Reading a nanobody interface on an F-box protein

The surface this nanobody covers on its target, an F-box protein from Noccaea caerulescens, is mostly helical. It combines acidic side chains and a few arginines with a nonpolar stretch of leucine, isoleucine, alanine and valine. Nothing here comes from experiment: the structures and the effects on binding are all computed predictions.

Target sequence: MMTIEELPSKKSFDDTCLLLRLPEEVIGDISRFLSPSDVCNLSLCCKSLRDILDTEDIWLAQCALVKGLPLSEIVQWRIWVSSYKVLCRLLVDVL

Starting nanobody: QVQLQESGGGLVQAGGSLRLSCKASGITVSNYLLTWYRQAPGKERELVALIFSFGGADTVDSVKGRFTISRDNVQNTVYLEMNNLKPEDTAVYYCNAQHPRLRRQYWGQGTQVTVSS

Structure prediction before any mutation:
């Protein structure tokens, strides 16, 4: 049971719940306009958003937003890491 | 049984156009990361274009502005529109479907594209 004071996050979660009224593909397209940290934060809000956002092609799309890095190299680098999510974190930290 | 069947390859003169098709059965293409690769003789297979399960698409720099990937969810088919073809585009073109959560992927048999000068 959550207290009313705890629910400032719940008001943010109310906005997150409104996101779930959108089709999954629209939520995926919206993620392309978010930072990697924002995508992570959204995926932690609930199981539904995690299942939509915490996927390989969402995180490949995030990697592809890194300027100056060709898409072909991103795909090749995938074999050296466990996921595109991990790759994206490495790219953000180095670049 | 999952099958990816490429078609639309052939011989074309430089500056010409082709449209490749990849018809899928046994999977629903909108659930997969869909990719076109190509392999020229004596070279490694290289990425050409991809379309995400959520609908965003991208191409490698060498074909940007000339090639367009698209998907028809009703026909369960992936397309590669190739315009202003150059001899260096000569290769076998492969369709690939990769599941976004699983390490499961499928390859087509390939279709030959030959661009003469």
């Amino acid at each position: 049971m959550m207290t009313i004071e705890e629910l400032p996050s719940k008001k943010s979660f109310d906005d997150t719940c409104l996101l779930l009224r959108l089709p999954e593909e629209v939520i995926g397209d919206i993620s392309r306009f978010l930072s990697p940290s924002d995508v992570c934060n959204l995926s932690l809000c609930c199981k539904s958003l995690r299942d939509i956002l915490d996927t390989e092609d969402i995180w490949l799309a995030q990697c592809a937003l890194v300027k100056g890095l060709p898409l072909s190299e991103i795909v090749q680098w995938r074999i050296w890491v466990s996921s595109y999510k991990v790759l994206c974190r490495l790219l953000v930290d180095v670049l | 049984q999952v099958q990816l069947q490429e078609s639309g390859g052939g011989l074309v003169q430089a500056g010409g156009s082709l449209r490749l098709s990849c018809k899928a059965s046994g999977i629903t293409v909108s659930n997969y990361l869909l990719t076109w690769y190509r392999q020229a003789p004596g070279k490694e297979r290289e990425l050409v274009a991809l379309i995400f399960s959520f609908g965003g698409a991208d191409t490698v720099d060498s074909v940007k502005g000339r090639f367009t990937i698209s998907r028809d969810n009703v026909q369960n088919t992936v397309y590669l529109e190739m315009n202003n073809l150059k001899p260096e585009d000569t290769a076998v073109y492969y369709c690939n479907a990769q599941h976004p959560r699983l390490r499961r992927q499928y390859w087509g048999q390939g279709t030959q594209v030959t661009v003469s000068s």

Residues are numbered sequentially along each chain, rather than by an antibody scheme. At the start, the binder's CDR2 loop places F52, S53 and F54 around target D57, with binder L33 of CDR1 alongside. Binder L47, L50 and D58 lie against target L71, while P100 and R101 of CDR3 meet target E56 and D51, respectively. Each round makes substitutions in the current lead, the best design up to that point.

Round 1. Is Q98->E, in CDR3, expected to increase the binder's affinity for the target? Prediction: Yes, an increase is expected. Binder Q98 has no lasting contact, and the glutamate sits near target E56, a pairing of like charges that hardly explains a gain. New contacts do appear elsewhere: binder V60 with target S72, P100 with target D57, and R103 with target E56. Any benefit may therefore be indirect. E98 is carried forward.

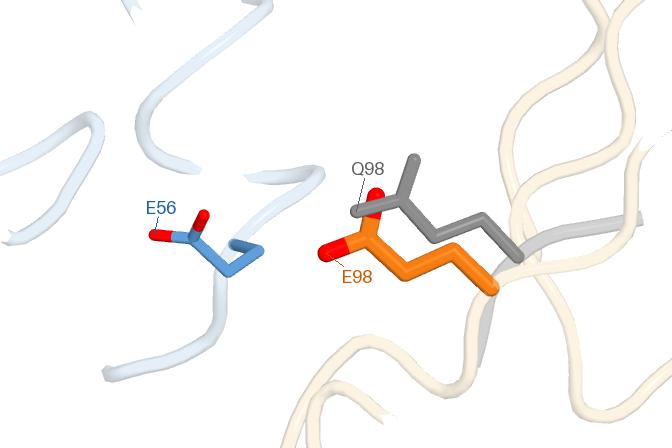
Q98->E beside target E56, with the old side chain in gray, the new one in orange and the target's residues in blue. Here and below, any dashes link polar atoms that lie close in one sampled model; the description keeps to bonds found in a majority of the models.

Round 2. Relative to the current lead, is the F54->W variant modelled as a tighter or a looser binder? Prediction: Looser. In CDR2, F54 rests against target E25, G28, R32, D57 and I58. Tryptophan reaches target A61 but gives up G28 and R32. Glycine leaves room for a ring to lie close to a helix, and the larger indole probably fits that space less well. F54 stays.

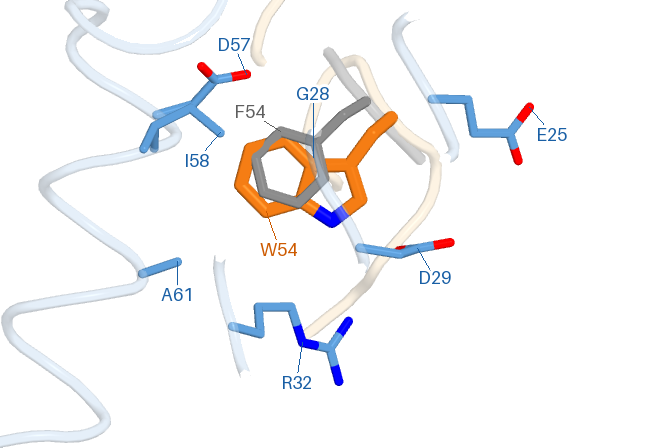
F54->W among target E25, G28, R32, D57, I58 and A61.

Round 3. Does the variant with L50->N and T59->L, both in CDR2, bind more tightly or more loosely in the model? Prediction: Much more loosely. Binder L50 ordinarily packs against target L71, which T59 only grazes, and the variant has no reliable docked position. Putting a polar amide against a leucine is a plausible cause, but neither substitution is tested alone. Both are dropped.

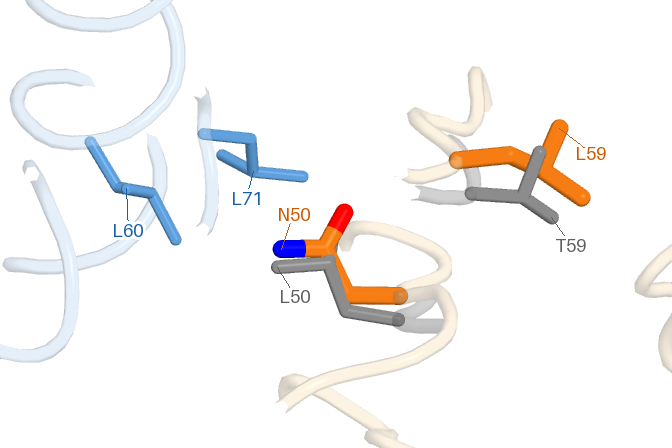
L50->N and T59->L, shown with target L60 and L71.

Round 4. Any predicted binding penalty from L102->T, in CDR3? Prediction: None; it is a bonus. Neither leucine nor threonine holds a steady contact with the target, so the contacts leave this gain unexplained. A smaller, more polar, branched side chain might favor a useful loop shape, though that is conjecture. T102 joins E98 in the current lead.

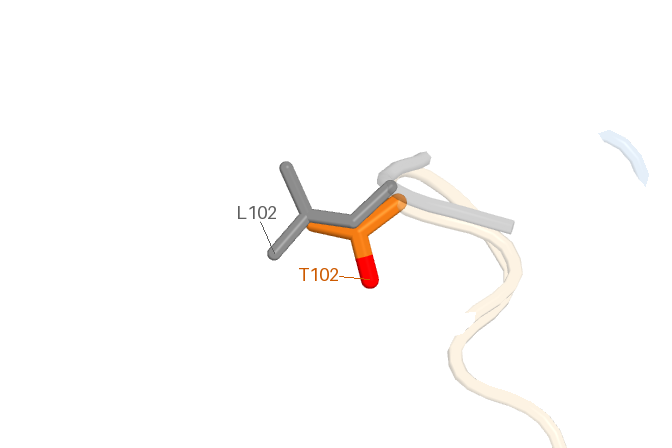
L102->T, with no target residue near enough to draw.

Round 5. Are D58->S in CDR2 and R103->G in CDR3 together expected to raise affinity? Prediction: No; a decrease is expected. Binder D58 packs against target L71, whereas serine scarcely reaches it. Binder R103 lies against target E56 and forms a salt bridge with it, despite the nearby positive charge of target R78; glycine keeps none of this. Binder F54 also loses a contact it has by now made with target A61. Either substitution could be responsible, and neither is kept.

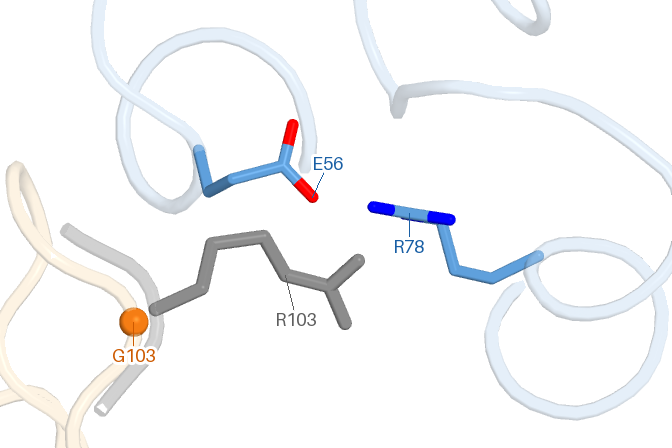
R103->G, shown with target E56 and R78.

Round 6. Is the S53->N variant, altered in CDR2, a tighter or a looser binder by computation? Prediction: Far looser. Binder S53 hydrogen-bonds to target D57 through both its backbone and its side chain. With asparagine, the model cannot settle on a binding arrangement. An amide can also donate hydrogen bonds, so the likely difficulty is geometry: the short serine holds its hydroxyl close to the backbone, letting both engage one aspartate. S53 stays.

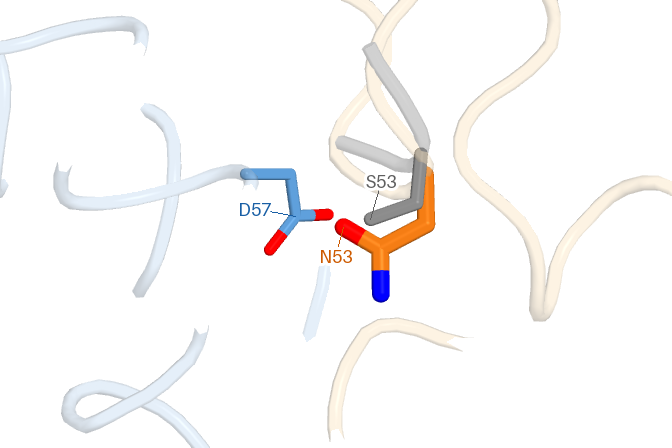
S53->N beside target D57.

Round 7. Would F52->P, in CDR2, make the modelled binding tighter or looser than that of the current lead? Prediction: Much looser, unfortunately. The ring of binder F52 covers target D57, L60 and A61, and the proline variant yields no trustworthy complex. Proline removes most of that covering surface and constrains the backbone right beside S53, so both packing and loop shape may suffer. The substitution is discarded.

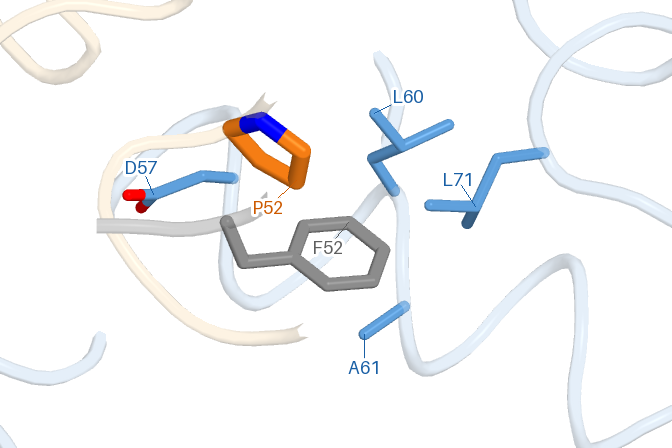
F52->P, shown with target D57, L60, A61 and L71.

Round 8. Does E98->Q, which restores the original CDR3 residue, carry a predicted penalty? Prediction: None; it brings a gain. Glutamine makes no steady contact, but it removes the negative charge near target E56. Relief of repulsion is tempting as an explanation, yet the opposite exchange is favored in round 1, when position 102 still holds leucine. The effect may depend on the rest of the loop, or reflect variability in the predictions. The current lead now differs from the start only by T102.

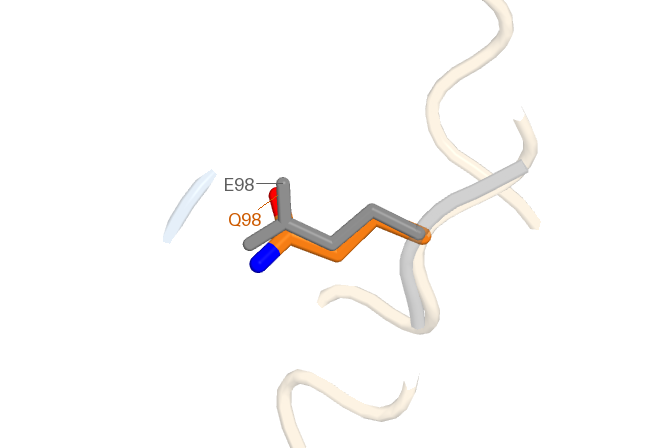
E98->Q, with no target residue close enough to appear.

Round 9. Is S53->P expected to strengthen binding? Prediction: No; a large decrease is expected. The binder docks differently, with the proline against target W77 instead of a serine bonded to target D57. Proline has neither a hydroxyl nor a backbone NH to donate, which probably costs the loop its hold on the aspartate. The current lead keeps serine.

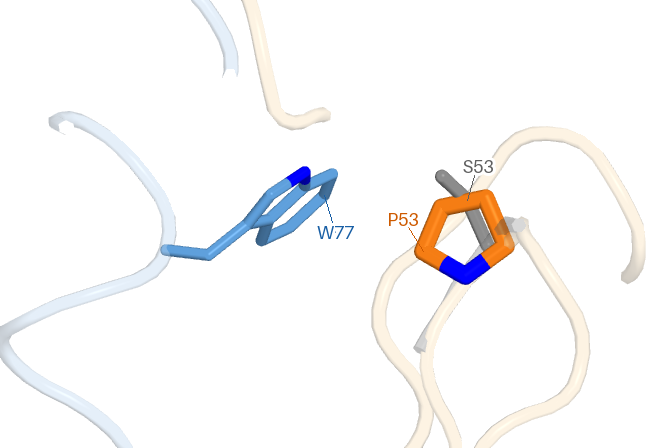
S53->P with target W77, the earlier binder superimposed on the new pose.

Round 10. Is the CDR2 variant with S53->R and T59->P modelled as tighter or looser than the current lead? Prediction: Far looser. The arginine packs and forms a salt bridge with target D57 and hydrogen-bonds to target T55, but serine's paired bonds are gone. Binder P59 loses threonine's faint touch on target L71. Binder F54 gains target E24 while leaving R32 and D57, and binder V60 leaves target S72. The blame cannot be divided, but a new salt bridge evidently does not guarantee a better predicted interface. Neither substitution is retained.

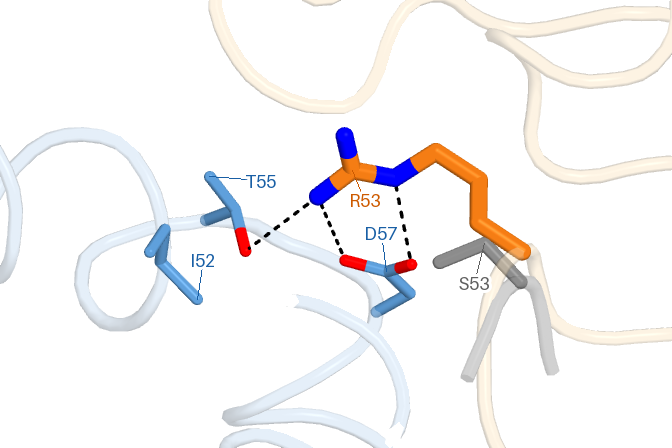
S53->R among target I52, T55 and D57.

Round 11. Does the L34->T variant, altered in CDR1, bind more tightly or more loosely in the model? Prediction: Neither; it binds about as well. Position 34 has no steady target contact with either side chain, which fits the neutral result. Binder V60 loses its contact with target S72 at no apparent cost. The current lead is unchanged.

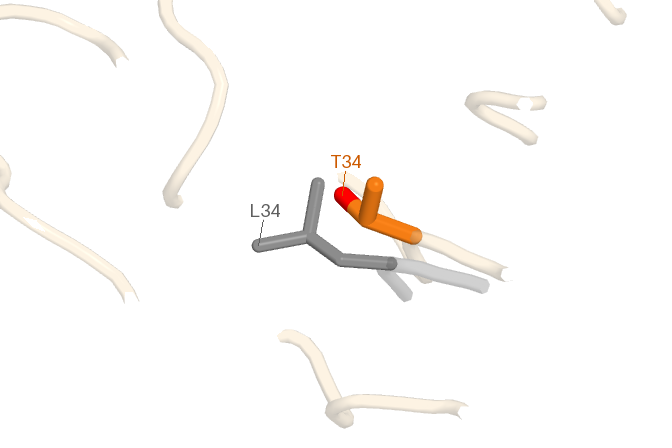
L34->T, with no target residue within drawing range.

Round 12. Any computed binding penalty from F54->I? Prediction: Yes, a large one. Binder F54 spans target E25, G28, R32, D57, I58 and A61, whereas the isoleucine variant finds no dependable placement. Isoleucine is nonpolar too, but it branches near the backbone and has no flat face. Together with the tryptophan result, this suggests that shape matters here beyond hydrophobicity. F54 remains.

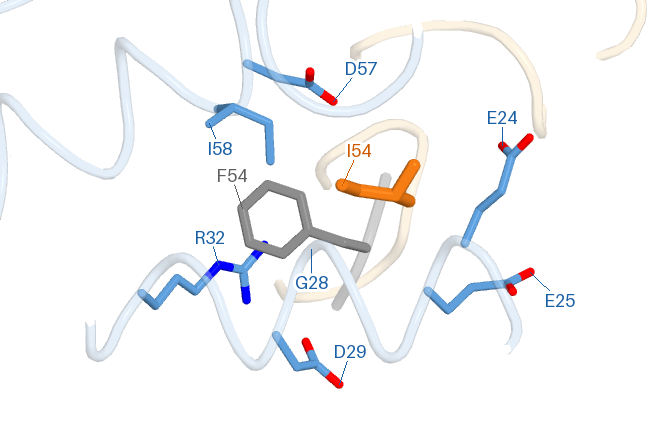
F54->I, shown with target E25, G28, R32, D57 and I58.

Round 13. Are F54->H and D58->A, both in CDR2, expected to increase affinity? Prediction: No; a large decrease is expected. The current lead has F54 in its broad contact patch and D58 against target L71, but the variant's position on the target is unresolved. Histidine offers a smaller, more polar ring, and alanine a shorter reach. Both could contribute, and both are dropped.

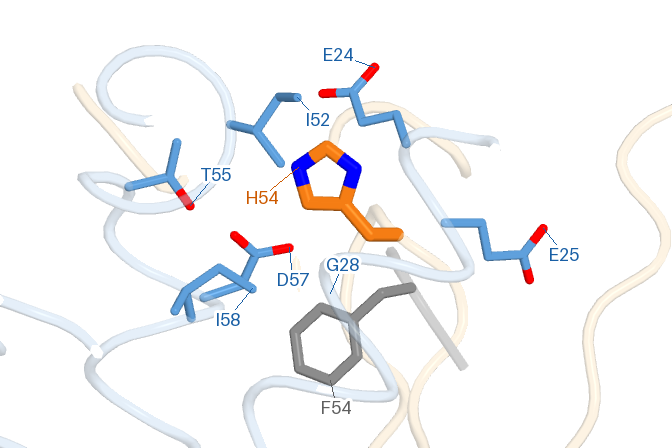
F54->H, shown with target E25, G28, T55, D57 and I58.

Round 14. Is the R101->K variant, altered in CDR3, a tighter or a looser binder in the prediction? Prediction: Neither; affinity roughly matches the current lead. Binder R101 at this stage packs against target D51. Lysine does too, while also touching target T55 and hydrogen-bonding to the D51 backbone. Either long, positive side chain seems to suit this acidic spot, and the extra contacts bring no clear gain. R101 is kept.

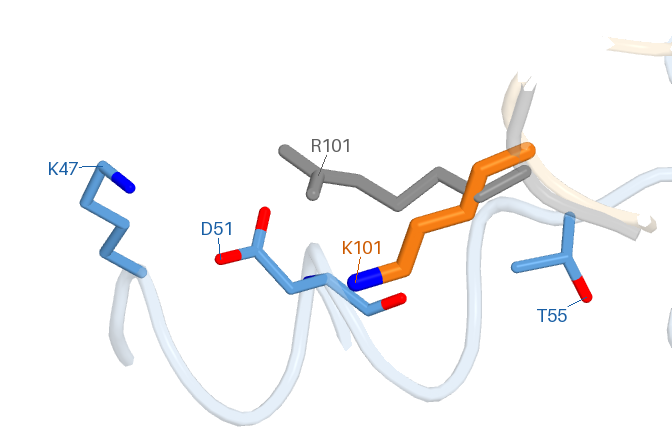
R101->K near target K47, D51 and T55.

Round 15. With L34->T in CDR1 and F52->Y in CDR2, is the modelled binding tighter or looser? Prediction: Tighter than the current lead. Binder T34 again makes no steady contact, and Y52 covers target D57, L60 and A61 just as phenylalanine does. Binder D58 no longer packs on target L71, nor binder V60 on target S72. Since L34->T alone is neutral in round 11, the tyrosine probably supplies the gain, alone or in concert with T34. No new hydrogen bond to the target explains it. Both substitutions are carried forward.

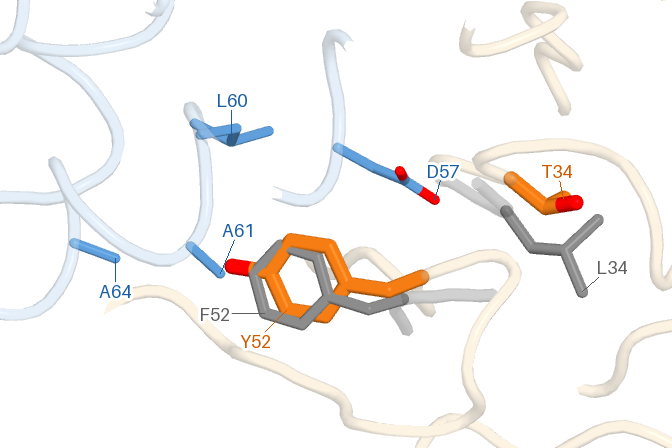
F52->Y and L34->T, shown with target D57, L60, A61 and A64.

Round 16. Any predicted penalty from Q98->E in this new background? Prediction: None, and no real bonus either. Glutamate again sits near the like charge of target E56, where glutamine makes no steady contact. Binder R103 gains a salt bridge with E56 but loses a hydrogen bond to the backbone of target S82, changes that may offset each other. Position 98 thus shows no consistent preference, and Q98 stays.

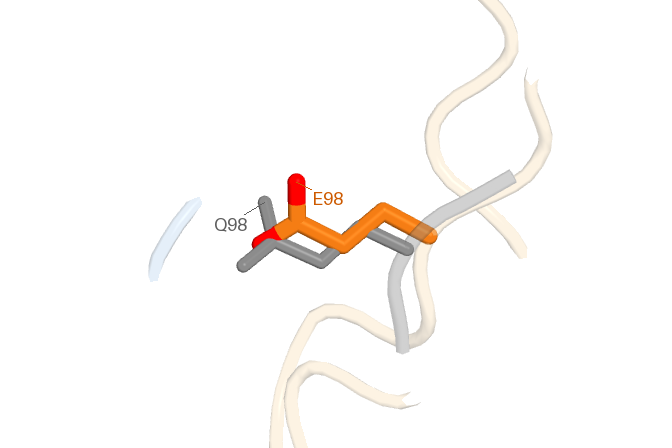
Q98->E, with no target residue drawn nearby.

Round 17. Is L33->P, in CDR1, expected to improve affinity? Prediction: No; a large decrease is expected. Binder L33 lies against target D57 and L60. Proline keeps only D57, and binder P100 loses its own contact with that aspartate. Leucine's reach probably completes the nonpolar cover over L60, and proline may also distort the backbone. L33 is retained.

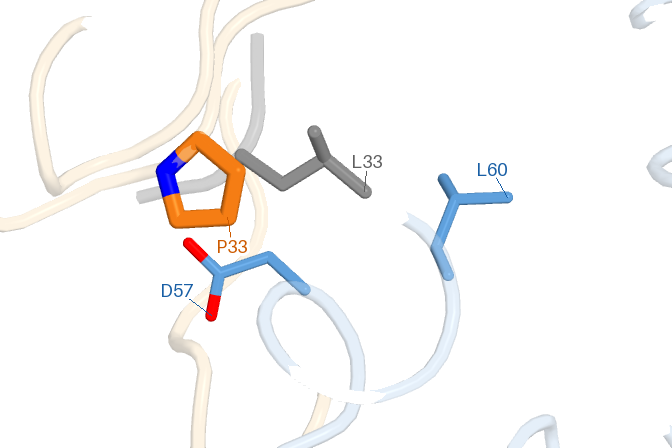
L33->P beside target D57 and L60.

Round 18. Is the CDR2 variant with S53->R and D58->F computed to be a tighter or a looser binder? Prediction: Far looser. In the current lead, S53 makes its paired bonds to target D57, while binder D58 only brushes target R32, A64 and L71. With two bulky replacements, no convincing complex emerges. Losing serine fits the earlier results at position 53, though the phenylalanine may add to the damage. Neither is adopted.

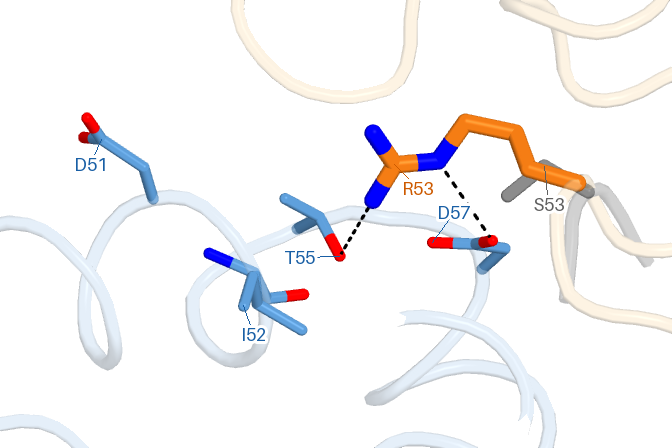
S53->R, shown with target D51, I52, T55 and D57.

Round 19. Does the Y52->R variant bind more tightly or more loosely in the model? Prediction: Much more loosely. Binder Y52 covers target D57, L60 and A61, and arginine leaves the docking uncertain. A positive charge might seem suited to D57, but L60 and A61 are nonpolar and probably favor an aromatic ring over a flexible, charged chain. Y52 stays.

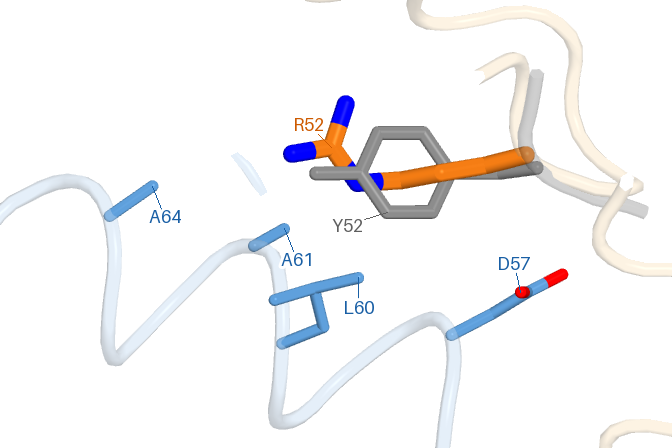
Y52->R among target D57, L60, A61 and A64.

The best design overall is the lead from round 15, carrying L34->T, F52->Y and L102->T. It is predicted to bind far better than the starting nanobody, with moderate confidence in the modelled interface.

Final nanobody: QVQLQESGGGLVQAGGSLRLSCKASGITVSNYLTTWYRQAPGKERELVALIYSFGGADTVDSVKGRFTISRDNVQNTVYLEMNNLKPEDTAVYYCNAQHPRTRRQYWGQGTQVTVSS

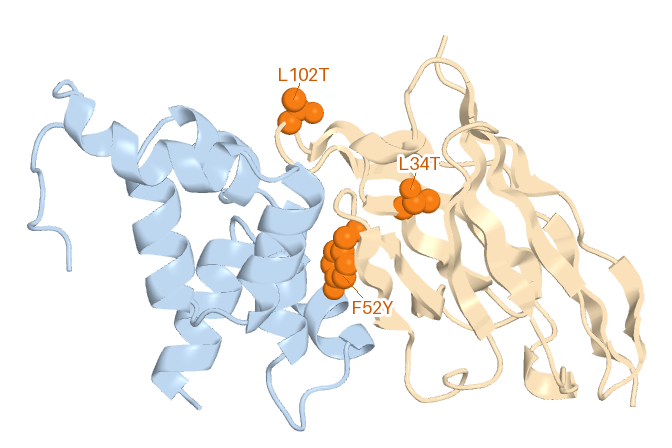
The whole final complex, with the target in pale blue, the binder in pale orange and side chains that differ from the start as orange spheres.

What does this target want from a binder? The predictions favor a close fit around target D57. Binder position 53 prefers serine, bonding through both backbone and side chain. Position 52 prefers an aromatic ring over target L60 and A61, with tyrosine in the best design. Position 54 prefers phenylalanine against target G28, R32 and I58, and position 33 favors leucine reaching target L60.

Around that center, the best model keeps binder L47 and L50 on target L71, a backbone hydrogen bond from binder P100 to target E56, and binder R103 beside E56, although none of these is tested alone. Arginine or lysine serves at binder position 101, next to target D51. Threonine is favored at 102 without touching the target, while 34 and 98 appear tolerant of the residues tried.

The predictions argue against proline at binder positions 33, 52 and 53, longer side chains at 53, and larger or non-aromatic replacements for F54. They also discourage trading the fitted residues at 52 and 53 for arginine merely because the target surface is acidic.